# Nanobody changes against a probable Clostridium molybdenum cofactor guanylyltransferase

Target sequence: MIKCSAIILAGGKSSRMNYNPKGLLKFKDKKFIDREIEALKDFSEIIISSNDERIDNEYKSFHIIKDIIKDIGPMGGFYSCLNEIKEEKSIIVSCDMPFLNRDILNKLGSINFEEDCLIPLVNGEIEPFCGVYKKKILKDIRKTIDDGNYSLRRFIKTLNVKFICIEDNNNFININTVEDYNNLLKEDK

Starting nanobody: QVQLVESGGGSVQAGGSLRLSCVASGDTVGRYIMGWFRQAPGKEREGVAALLPGSGIPYYADSVKGRFTVSLDNAKNTVYLQMNSLKPEDTALYYCAAAKEFTPRGDIFKYFAYWGQGTQVTVSA

The two are predicted to dock like this:
Amino acid sequence: MIKCSAIILAGGKSSRMNYNPKGLLKFKDKKFIDREIEALKDFSEIIISSNDERIDNEYKSFHIIKDIIKDIGPMGGFYSCLNEIKEEKSIIVSCDMPFLNRDILNKLGSINFEEDCLIPLVNGEIEPFCGVYKKKILKDIRKTIDDGNYSLRRFIKTLNVKFICIEDNNNFININTVEDYNNLLKEDK
Amino acid sequence: QVQLVESGGGSVQAGGSLRLSCVASGDTVGRYIMGWFRQAPGKEREGVAALLPGSGIPYYADSVKGRFTVSLDNAKNTVYLQMNSLKPEDTALYYCAAAKEFTPRGDIFKYFAYWGQGTQVTVSA
């Protein structure tokens, strides 16, 4: 059991997906959220951020948390869930990346660090929605929200960040739009 | 496996310039933090310059700031150190290095783990 909490951000707004929850989308007969739950099975707990009744009903056996501060995008789910973790740190994963594998997530959750967060650089690009964040940053998150900044990418620039370079392209594929999803389904045989 | 090969060292009079090159294996340049270190006789190895992956933000030791410039050429898998206004104190064995981890607000030179063989720079008074 990895001494790290896990947060799945399932309740983000997706106007490009016609407000359908991405976690319930399927590839090869498996839901995106189920893929991430399986990949996180070695973490000490899994918390699901959701504001959608369909997720709530289907995953009611899980610890589901609704946004305390509404209509601020993924930062709302991040803040509300991080406030409830039982460990000193948590990995965050978005349902946008259904192919994150167990080995990568376990590596990230197992790294000890003194910094505020551990952020992957995937082929030179930061991926804050697959990062590990210390619970101690809660007051910093609230401050940035109160200042009107709802961008996680911009927020991490204010933190003491440890970066880790990752050379894996296939596990960090984002499914952001209906077109992305349709292209993915064309590969399903 | 990261492999690094330096070149461009030599002897120069104070005030002169040299350009060091480091050819890296694979797609290391641009993906990892790249850096230059130096070791003078009887001294510990010290960081000189580093270049962040992606953003390309450079870092310099105070002793070389304004005189040295680190840069890269992704097409050639090469990182460079342009050394201007050289001083006798710059005499050292210079190493190219790479790292997979870094902390911008901490010691940027802390996690370097892949090393070249070094190239000698000698600056005469």
């Amino acid at each position: 059991m990895i001494k790290c909490s896990a947060i799945i951000l399932a309740g983000g707004k997706s106007s490009r997906m016609n407000y359908n929850p991405k976690g319930l989308l399927k590839f090869k007969d498996k839901k995106f959220i189920d893929r991430e739950i399986e990949a996180l099975k070695d973490f000490s707990e899994i918390i699901i951020s959701s504001n959608d009744e369909r997720i709530d009903n289907e995953y009611k056996s899980f610890h589901i948390i609704k946004d305390i501060i509404k209509d601020i995008g993924p930062m709302g789910g991040f803040y509300s869930c991080l406030n409830e973790i039982k460990e000193e740190k948590s990995i965050i994963v978005s349902c946008d990346m259904p192919f994150l594998n167990r080995d990568i997530l376990n590596k990230l959750g197992s790294i000890n660090f003194e910094e505020d967060c551990l952020i992957p650089l995937v082929n030179g690009e930061i991926e804050p929605f697959c990062g590990v964040y210390k619970k101690k940053i809660l007051k910093d998150i609230r401050k940035t929200i109160d200042d009107g900044n709802y961008s996680l990418r911009r927020f991490i620039k204010t933190l003491n960040v440890k970066f880790i370079c990752i050379e894996d392209n296939n596990n960090f594929i984002n499914i952001n739009t209906v077109e992305d999803y349709n292209n993915l389904l064309k590969e399903d045989k | 496996q990261v492999q690094l090969v330096e070149s461009g060292g030599g002897s120069v009079q104070a005030g002169g310039s040299l350009r060091l090159s480091c050819v890296a294996s694979g797609d290391t340049v641009g993906r990892y933090i790249m850096g230059w270190f130096r070791q003078a006789p009887g001294k510990e190895r010290e960081g000189v310059a580093a270049l962040l992956p992606g953003s390309g933000i450079p870092y310099y030791a105070d002793s070389v700031k304004g005189r040295f410039t680190v840069s890269l050429d992704n097409a050639k898998n090469t990182v460079y150190l342009q050394m201007n206004s050289l001083k006798p104190e710059d005499t050292a064995l210079y190493y190219c290095a790479a790292a997979k981890e870094f902390t911008p607000r901490g010691d940027i030179f802390k996690y370097f783990a892949y090393w070249g063989q070094g190239t000698q720079v000698t600056v005469s008074a």

The site on this probable molybdenum cofactor guanylyltransferase centred on the strand from Val161 to Cys165. Binder CDR3 lay along it, making backbone hydrogen bonds to target Phe163 and Cys165, while CDR1 reached target Glu167. All structures here were modelled, so every effect on binding is a prediction and none was measured.

Numbering runs sequentially along each chain, without an antibody scheme. Every change was made to the binder, and each mutant was compared with the reference, the best design up to that point.

## p.Tyr32Lys

This CDR1 change was predicted to destabilize the complex severely. Tyr32 had packed against target Glu167 and hydrogen-bonded to it. Lysine could in principle pair with that acid, but no reliable pose emerged, suggesting that charge could not replace the ring.

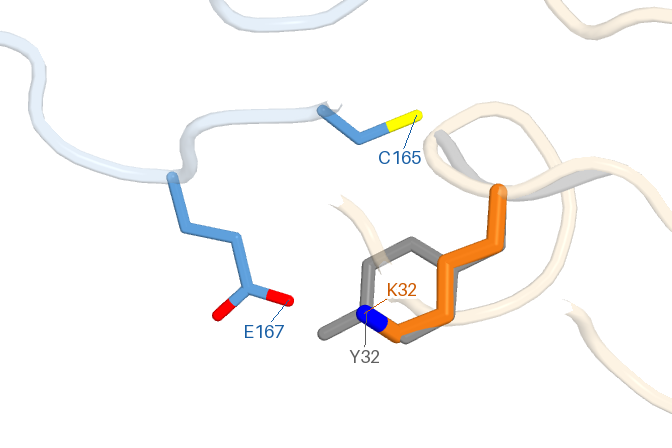
p.Tyr32Lys overlaid on the reference pose near target Cys165 and Glu167, with the old side chain gray, the new one orange and target residues blue. Here and below, any dashes link polar atoms that lie close in one sampled model; the text goes by what most predictions agree on, which may be fewer bonds.

## p.Arg31Pro/p.Phe102Arg

The pair ranked far lower, with no dependable pose. Arg31 in CDR1 had only grazed the target, whereas Phe102 in CDR3 had packed against target Leu121 and Phe163. Arginine probably suited that hydrophobic patch poorly, though proline could also have distorted CDR1.

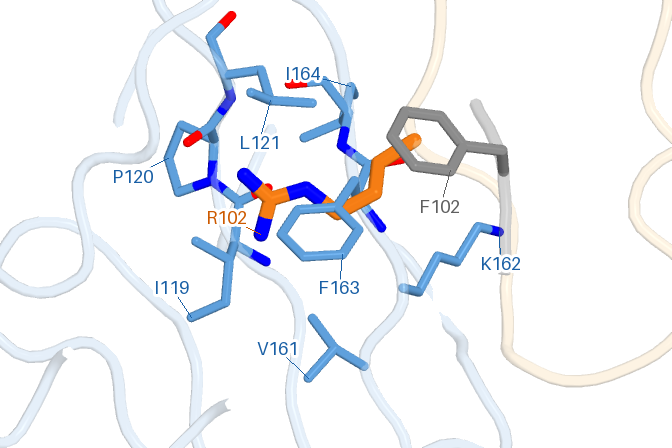
p.Phe102Arg overlaid on the reference pose near target Leu121 and Phe163.

## p.Arg31His/p.Pro53Phe/p.Lys100Met/p.Pro104Leu

Predicted binding was greatly reduced. Arg31 and CDR2's Pro53 had been peripheral, but in CDR3, Lys100 had bonded to the backbone of target Cys165 and Pro104 had rested on target Phe163. Removing both prolines may have loosened the loops, and the model could not place the binder confidently.

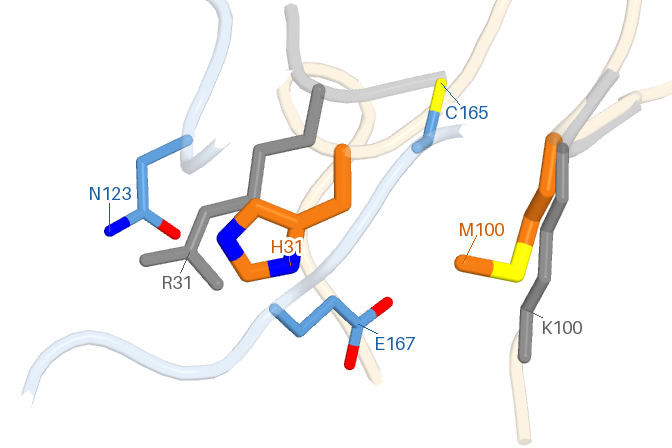
p.Arg31His and p.Lys100Met overlaid on the reference pose near target Asn123, Cys165 and Glu167.

## p.Glu101Lys/p.Phe102Gln

This mutant was a much poorer predicted binder, lacking a settled pose. Glu101 had formed a salt bridge with target Lys162, which a lysine would be expected to repel. Glutamine also removed the neighbouring aromatic ring, so either change could have been responsible.

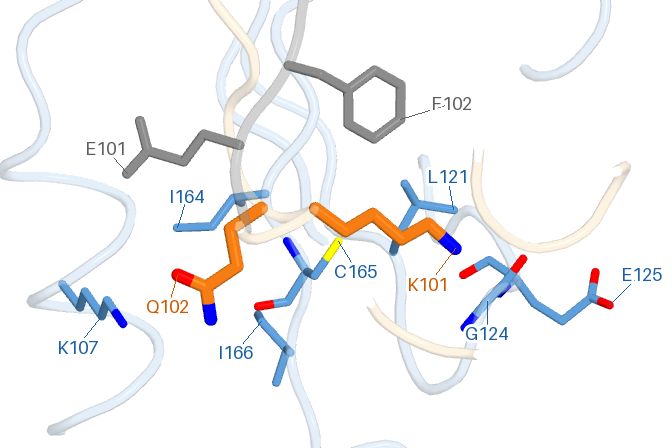
p.Glu101Lys and p.Phe102Gln overlaid on the reference pose near target Leu121, Ile164 and Cys165.

## p.Thr103Tyr

Tyrosine here was predicted to be very harmful. Thr103 in CDR3 had packed against target Glu115 and hydrogen-bonded to it. No credible pose remained, perhaps because the ring was too large for the space.

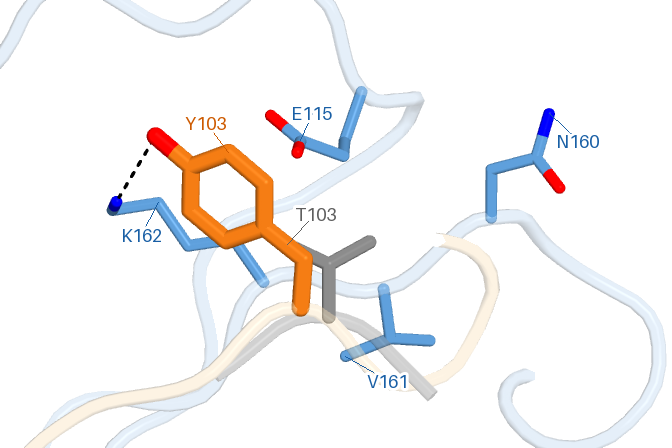
p.Thr103Tyr beside target Glu115 and Lys162.

## p.Leu52Ile

This CDR2 change ranked far higher and became the reference. Neither residue touched the target consistently, so contacts did not explain the gain. Isoleucine's branching close to the backbone may have steadied the loop.

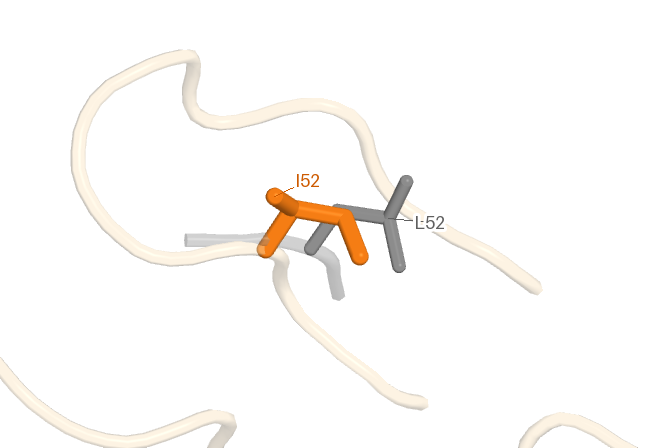
p.Leu52Ile, with no target residue close enough to draw.

## p.Arg31Val/p.Arg105Phe

Together these were predicted to destabilize the complex greatly, and the pose became uncertain. Arg31 had packed against target Glu167. Arg105 in CDR3 had hydrogen-bonded to the backbone of target Lys157 and Thr158, at a helix end where exposed carbonyls typically welcome a positive donor. Phenylalanine could offer no such bonds.

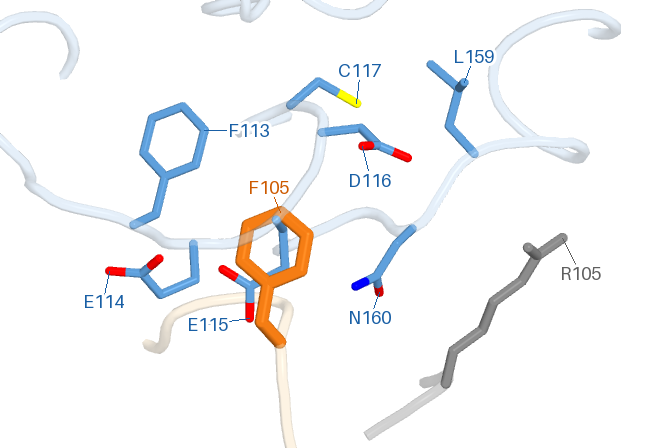
p.Arg105Phe overlaid on the reference pose near target Glu115, Leu159 and Asn160.

## p.Pro53Lys/p.Ala99Arg/p.Glu101Gln/p.Arg105Tyr

The combination ranked far lower and gave no trustworthy pose. Long cationic side chains replaced Pro53 and Ala99, which had both brushed target Cys165. The Glu101 salt bridge and Arg105's hydrogen-bonding guanidinium were removed too, leaving several possible causes.

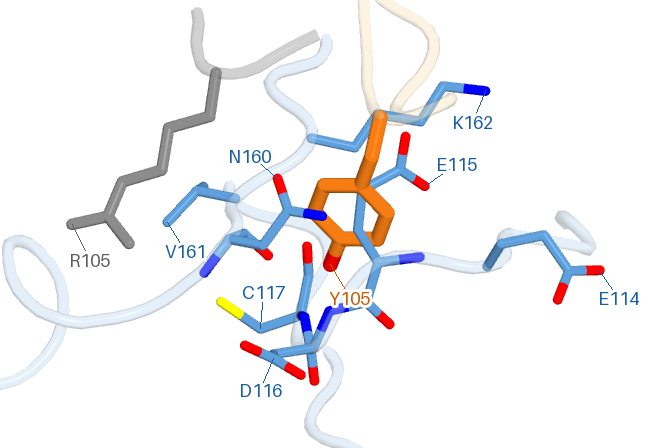
p.Arg105Tyr overlaid on the reference pose near target Glu115, Asn160 and Lys162.

## p.Gly56Arg/p.Thr103Val

Predicted binding was improved, and both changes were carried forward. Thr103 had packed against target Glu115, and the similarly sized Val103 also reached target Lys162, plausibly against its hydrocarbon stem. Position 56 in CDR2 made no lasting contact before or after, but an indirect contribution could not be excluded.

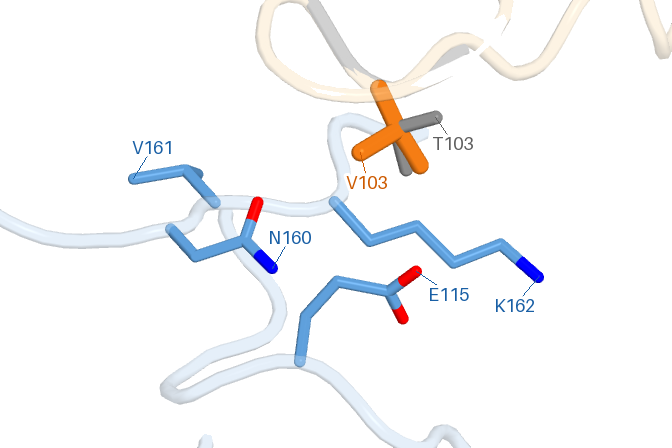
p.Thr103Val beside target Glu115 and Lys162.

## p.Gly54His/p.Lys100Arg/p.Glu101Gln/p.Tyr111Glu

This set was predicted to be very harmful, leaving the binder without a clear placement. Gly54 had skimmed target Gly124, and Lys100 had bonded to the target strand. Glu101 and Tyr111 had both packed against target Lys162, so the acid was effectively moved from position 101 to 111, with no sign of rescue.

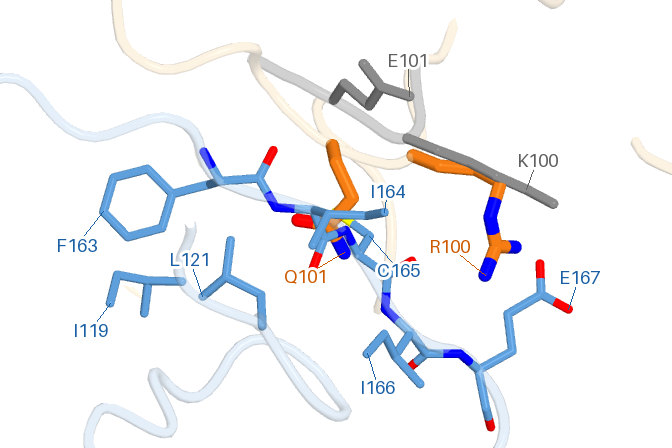
p.Lys100Arg and p.Glu101Gln overlaid on the reference pose near target Phe163, Ile164 and Cys165.

## p.Pro104Asp/p.Arg105Phe

A much poorer predicted binder resulted, with no reliable pose. Aspartate put a charge where Pro104 had met target Phe163, and phenylalanine removed Arg105's bonds to the backbone of target Lys157 and Leu159. Both were plausible chemical mismatches.

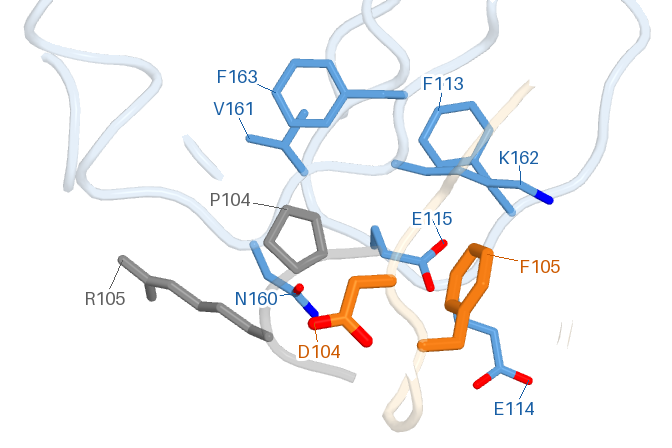
p.Pro104Asp and p.Arg105Phe overlaid on the reference pose near target Glu115, Asn160 and Phe163.

## p.Val29Ile/p.Gly30Leu/p.Ser55Asp/p.Ile108Pro

These changes were predicted to stabilize the complex, and all entered the reference. Gly30 in CDR1 had barely reached the target, but Leu30 packed against target Asn123 and made a backbone bond with Gly124. Ser55 in CDR2 had no stable contact, whereas Asp55 bonded to the backbone of target Gly124 and Ile126 and formed a salt bridge with Arg153. These gains may have outweighed its closeness to the like-charged target Glu125.

Positions 29 and 108 still made no steady contact. Binder Ile33 and Ile52 gained packing on target Leu121, and Ile33 also on Cys165, while Arg31 and Tyr32 lost their hydrogen bonds to the target. No change could be credited individually.

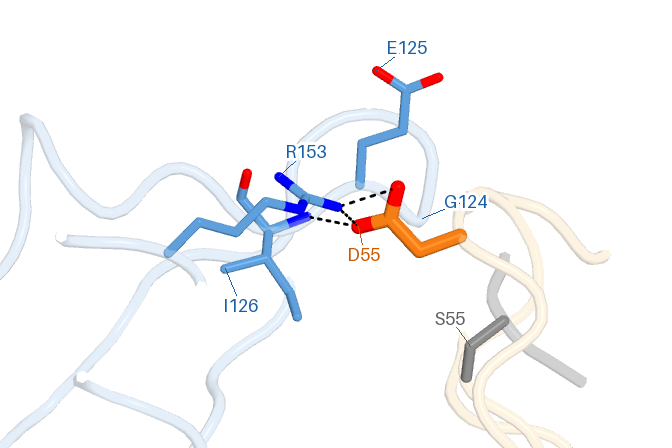
p.Ser55Asp among target Gly124, Glu125, Ile126 and Arg153.

## p.Phe102Tyr

Predicted binding was essentially unchanged, and the reference kept phenylalanine. Tyrosine preserved both the backbone bond and the packing with target Phe163, so the added hydroxyl seemed tolerated without contributing.

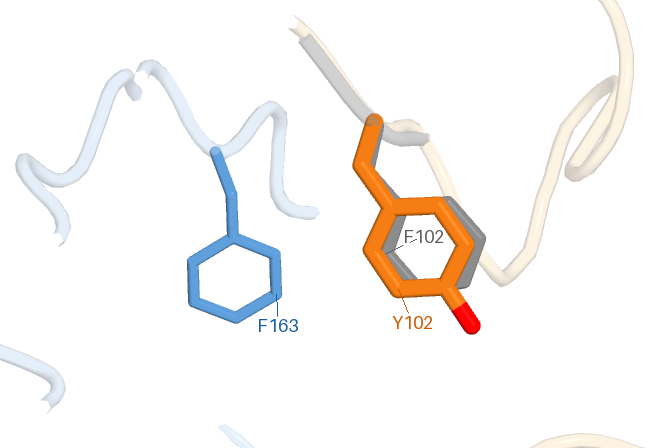
p.Phe102Tyr beside target Phe163.

## p.Gly54His

On its own, this CDR2 change ranked far lower. His54 kept the backbone bond to target Gly124 and added packing on Gly124 and Glu125. However, binder Pro53 lost its packing on target Gly124, and Asp55, despite new packing on Ile126, lost its Gly124 bond and Glu125 packing. The added bulk probably disturbed a close fit between the loops.

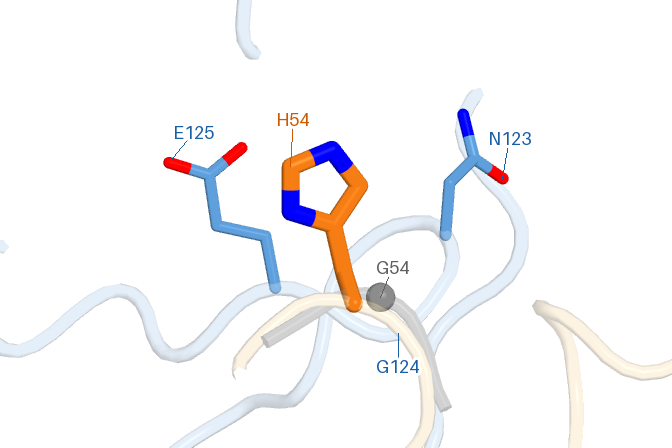
p.Gly54His beside target Asn123, Gly124 and Glu125.

## p.Ile52Tyr/p.Lys100Ile/p.Phe102Arg/p.Tyr111Asn

Predicted binding was sharply reduced, and no convincing pose was found. Ile52 had packed against target Leu121 and Phe163, Lys100 and Phe102 had paired with the strand, and Tyr111 had only grazed target Lys162. Extra bulk at 52 and charge at 102 may both have disrupted the hydrophobic contact.

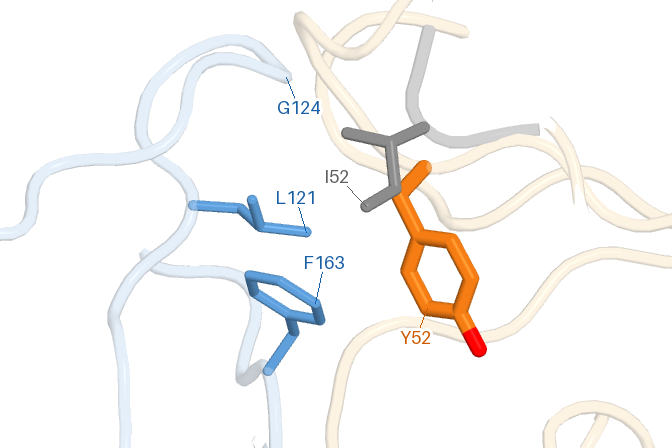
p.Ile52Tyr overlaid on the reference pose near target Leu121, Gly124 and Phe163.

## p.Phe102Leu

Leucine was predicted to be very harmful, and the pose became unreliable. Phe102 had packed against target Phe163 and bonded to its backbone. Since tyrosine was tolerated, the position appeared to need a flat aromatic ring, beyond mere hydrophobicity.

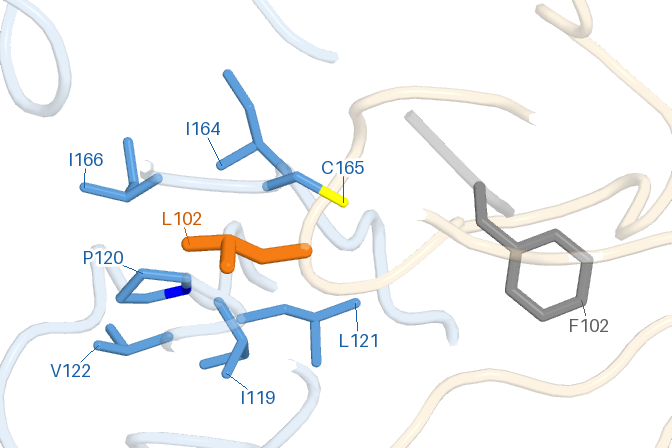
p.Phe102Leu overlaid on the reference pose near target Leu121, Ile164 and Cys165.

## p.Glu101Gly/p.Arg105Asn

This pair ranked far lower, without a well-defined pose. Glycine removed the salt bridge to target Lys162. Asparagine can donate hydrogen bonds, but was probably too short to reach the backbone of target Lys157 and Thr158 as Arg105 had.

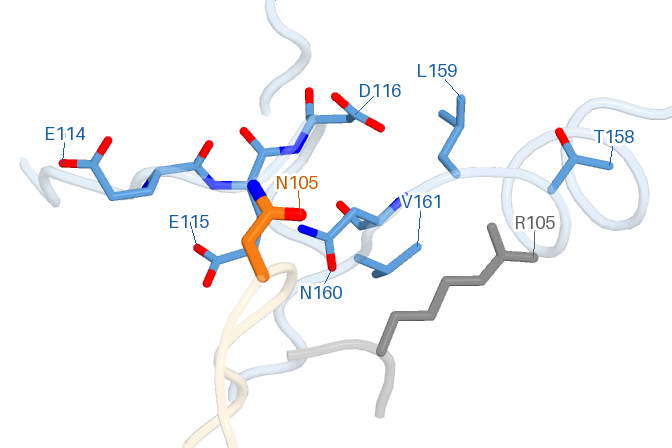
p.Arg105Asn overlaid on the reference pose near target Thr158, Leu159 and Asn160.

## p.Lys100Tyr

The change was predicted to destabilize the complex strongly. The pose shifted, position 100 lost its backbone bond to target Cys165, and binder Arg105 no longer packed against target Asn160. Although the bond at 100 used only main-chain atoms, the side chain apparently influenced how CDR3 sat.

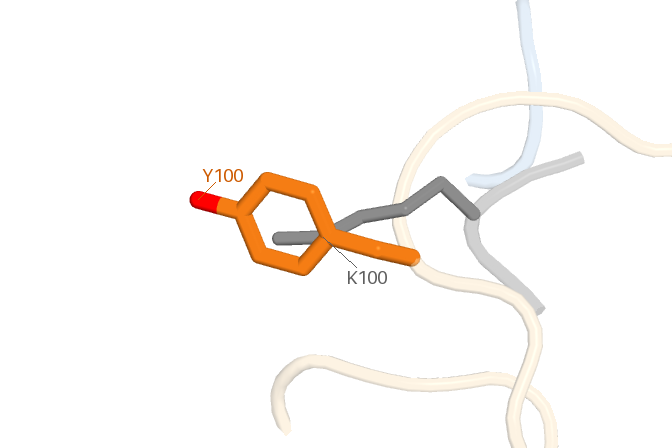
p.Lys100Tyr, with the old binder overlaid on the new pose and no target residue close enough to draw.

## The best design and what the target favors

The best design combined p.Val29Ile/p.Gly30Leu/p.Leu52Ile/p.Ser55Asp/p.Gly56Arg/p.Thr103Val/p.Ile108Pro. It ranked far higher than the start, with a confidently modelled interface.

Final nanobody: QVQLVESGGGSVQAGGSLRLSCVASGDTILRYIMGWFRQAPGKEREGVAALIPGDRIPYYADSVKGRFTVSLDNAKNTVYLQMNSLKPEDTALYYCAAAKEFVPRGDPFKYFAYWGQGTQVTVSA

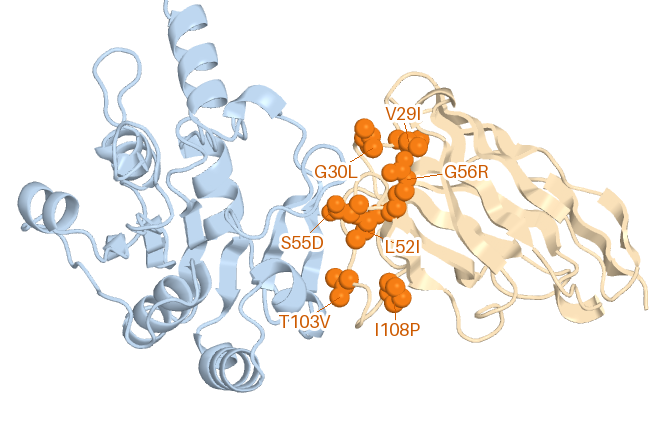
The whole final complex, with the target pale blue, the binder pale orange and side chains that differ from the start as orange spheres.

The predictions favored a CDR3 paired with the target strand at Phe163 and Cys165, with lysine at binder position 100, an aromatic ring at 102 and a compact side chain such as valine at 103. They also supported keeping Glu101 against target Lys162, Pro104 against Phe163 and Arg105 at the helix end, although these were only ever changed in combination.

Beside CDR3, the favored design covered target Leu121 with binder Ile33 and Ile52. It engaged the target's Asn123 to Ile126 loop through Leu30, a small Gly54 and an acidic Asp55 that also reached target Arg153. The predictions argued against bulky rings at binder positions 54, 100 and 103, a nonaromatic residue at 102 and, at least in the starting design, lysine at 32.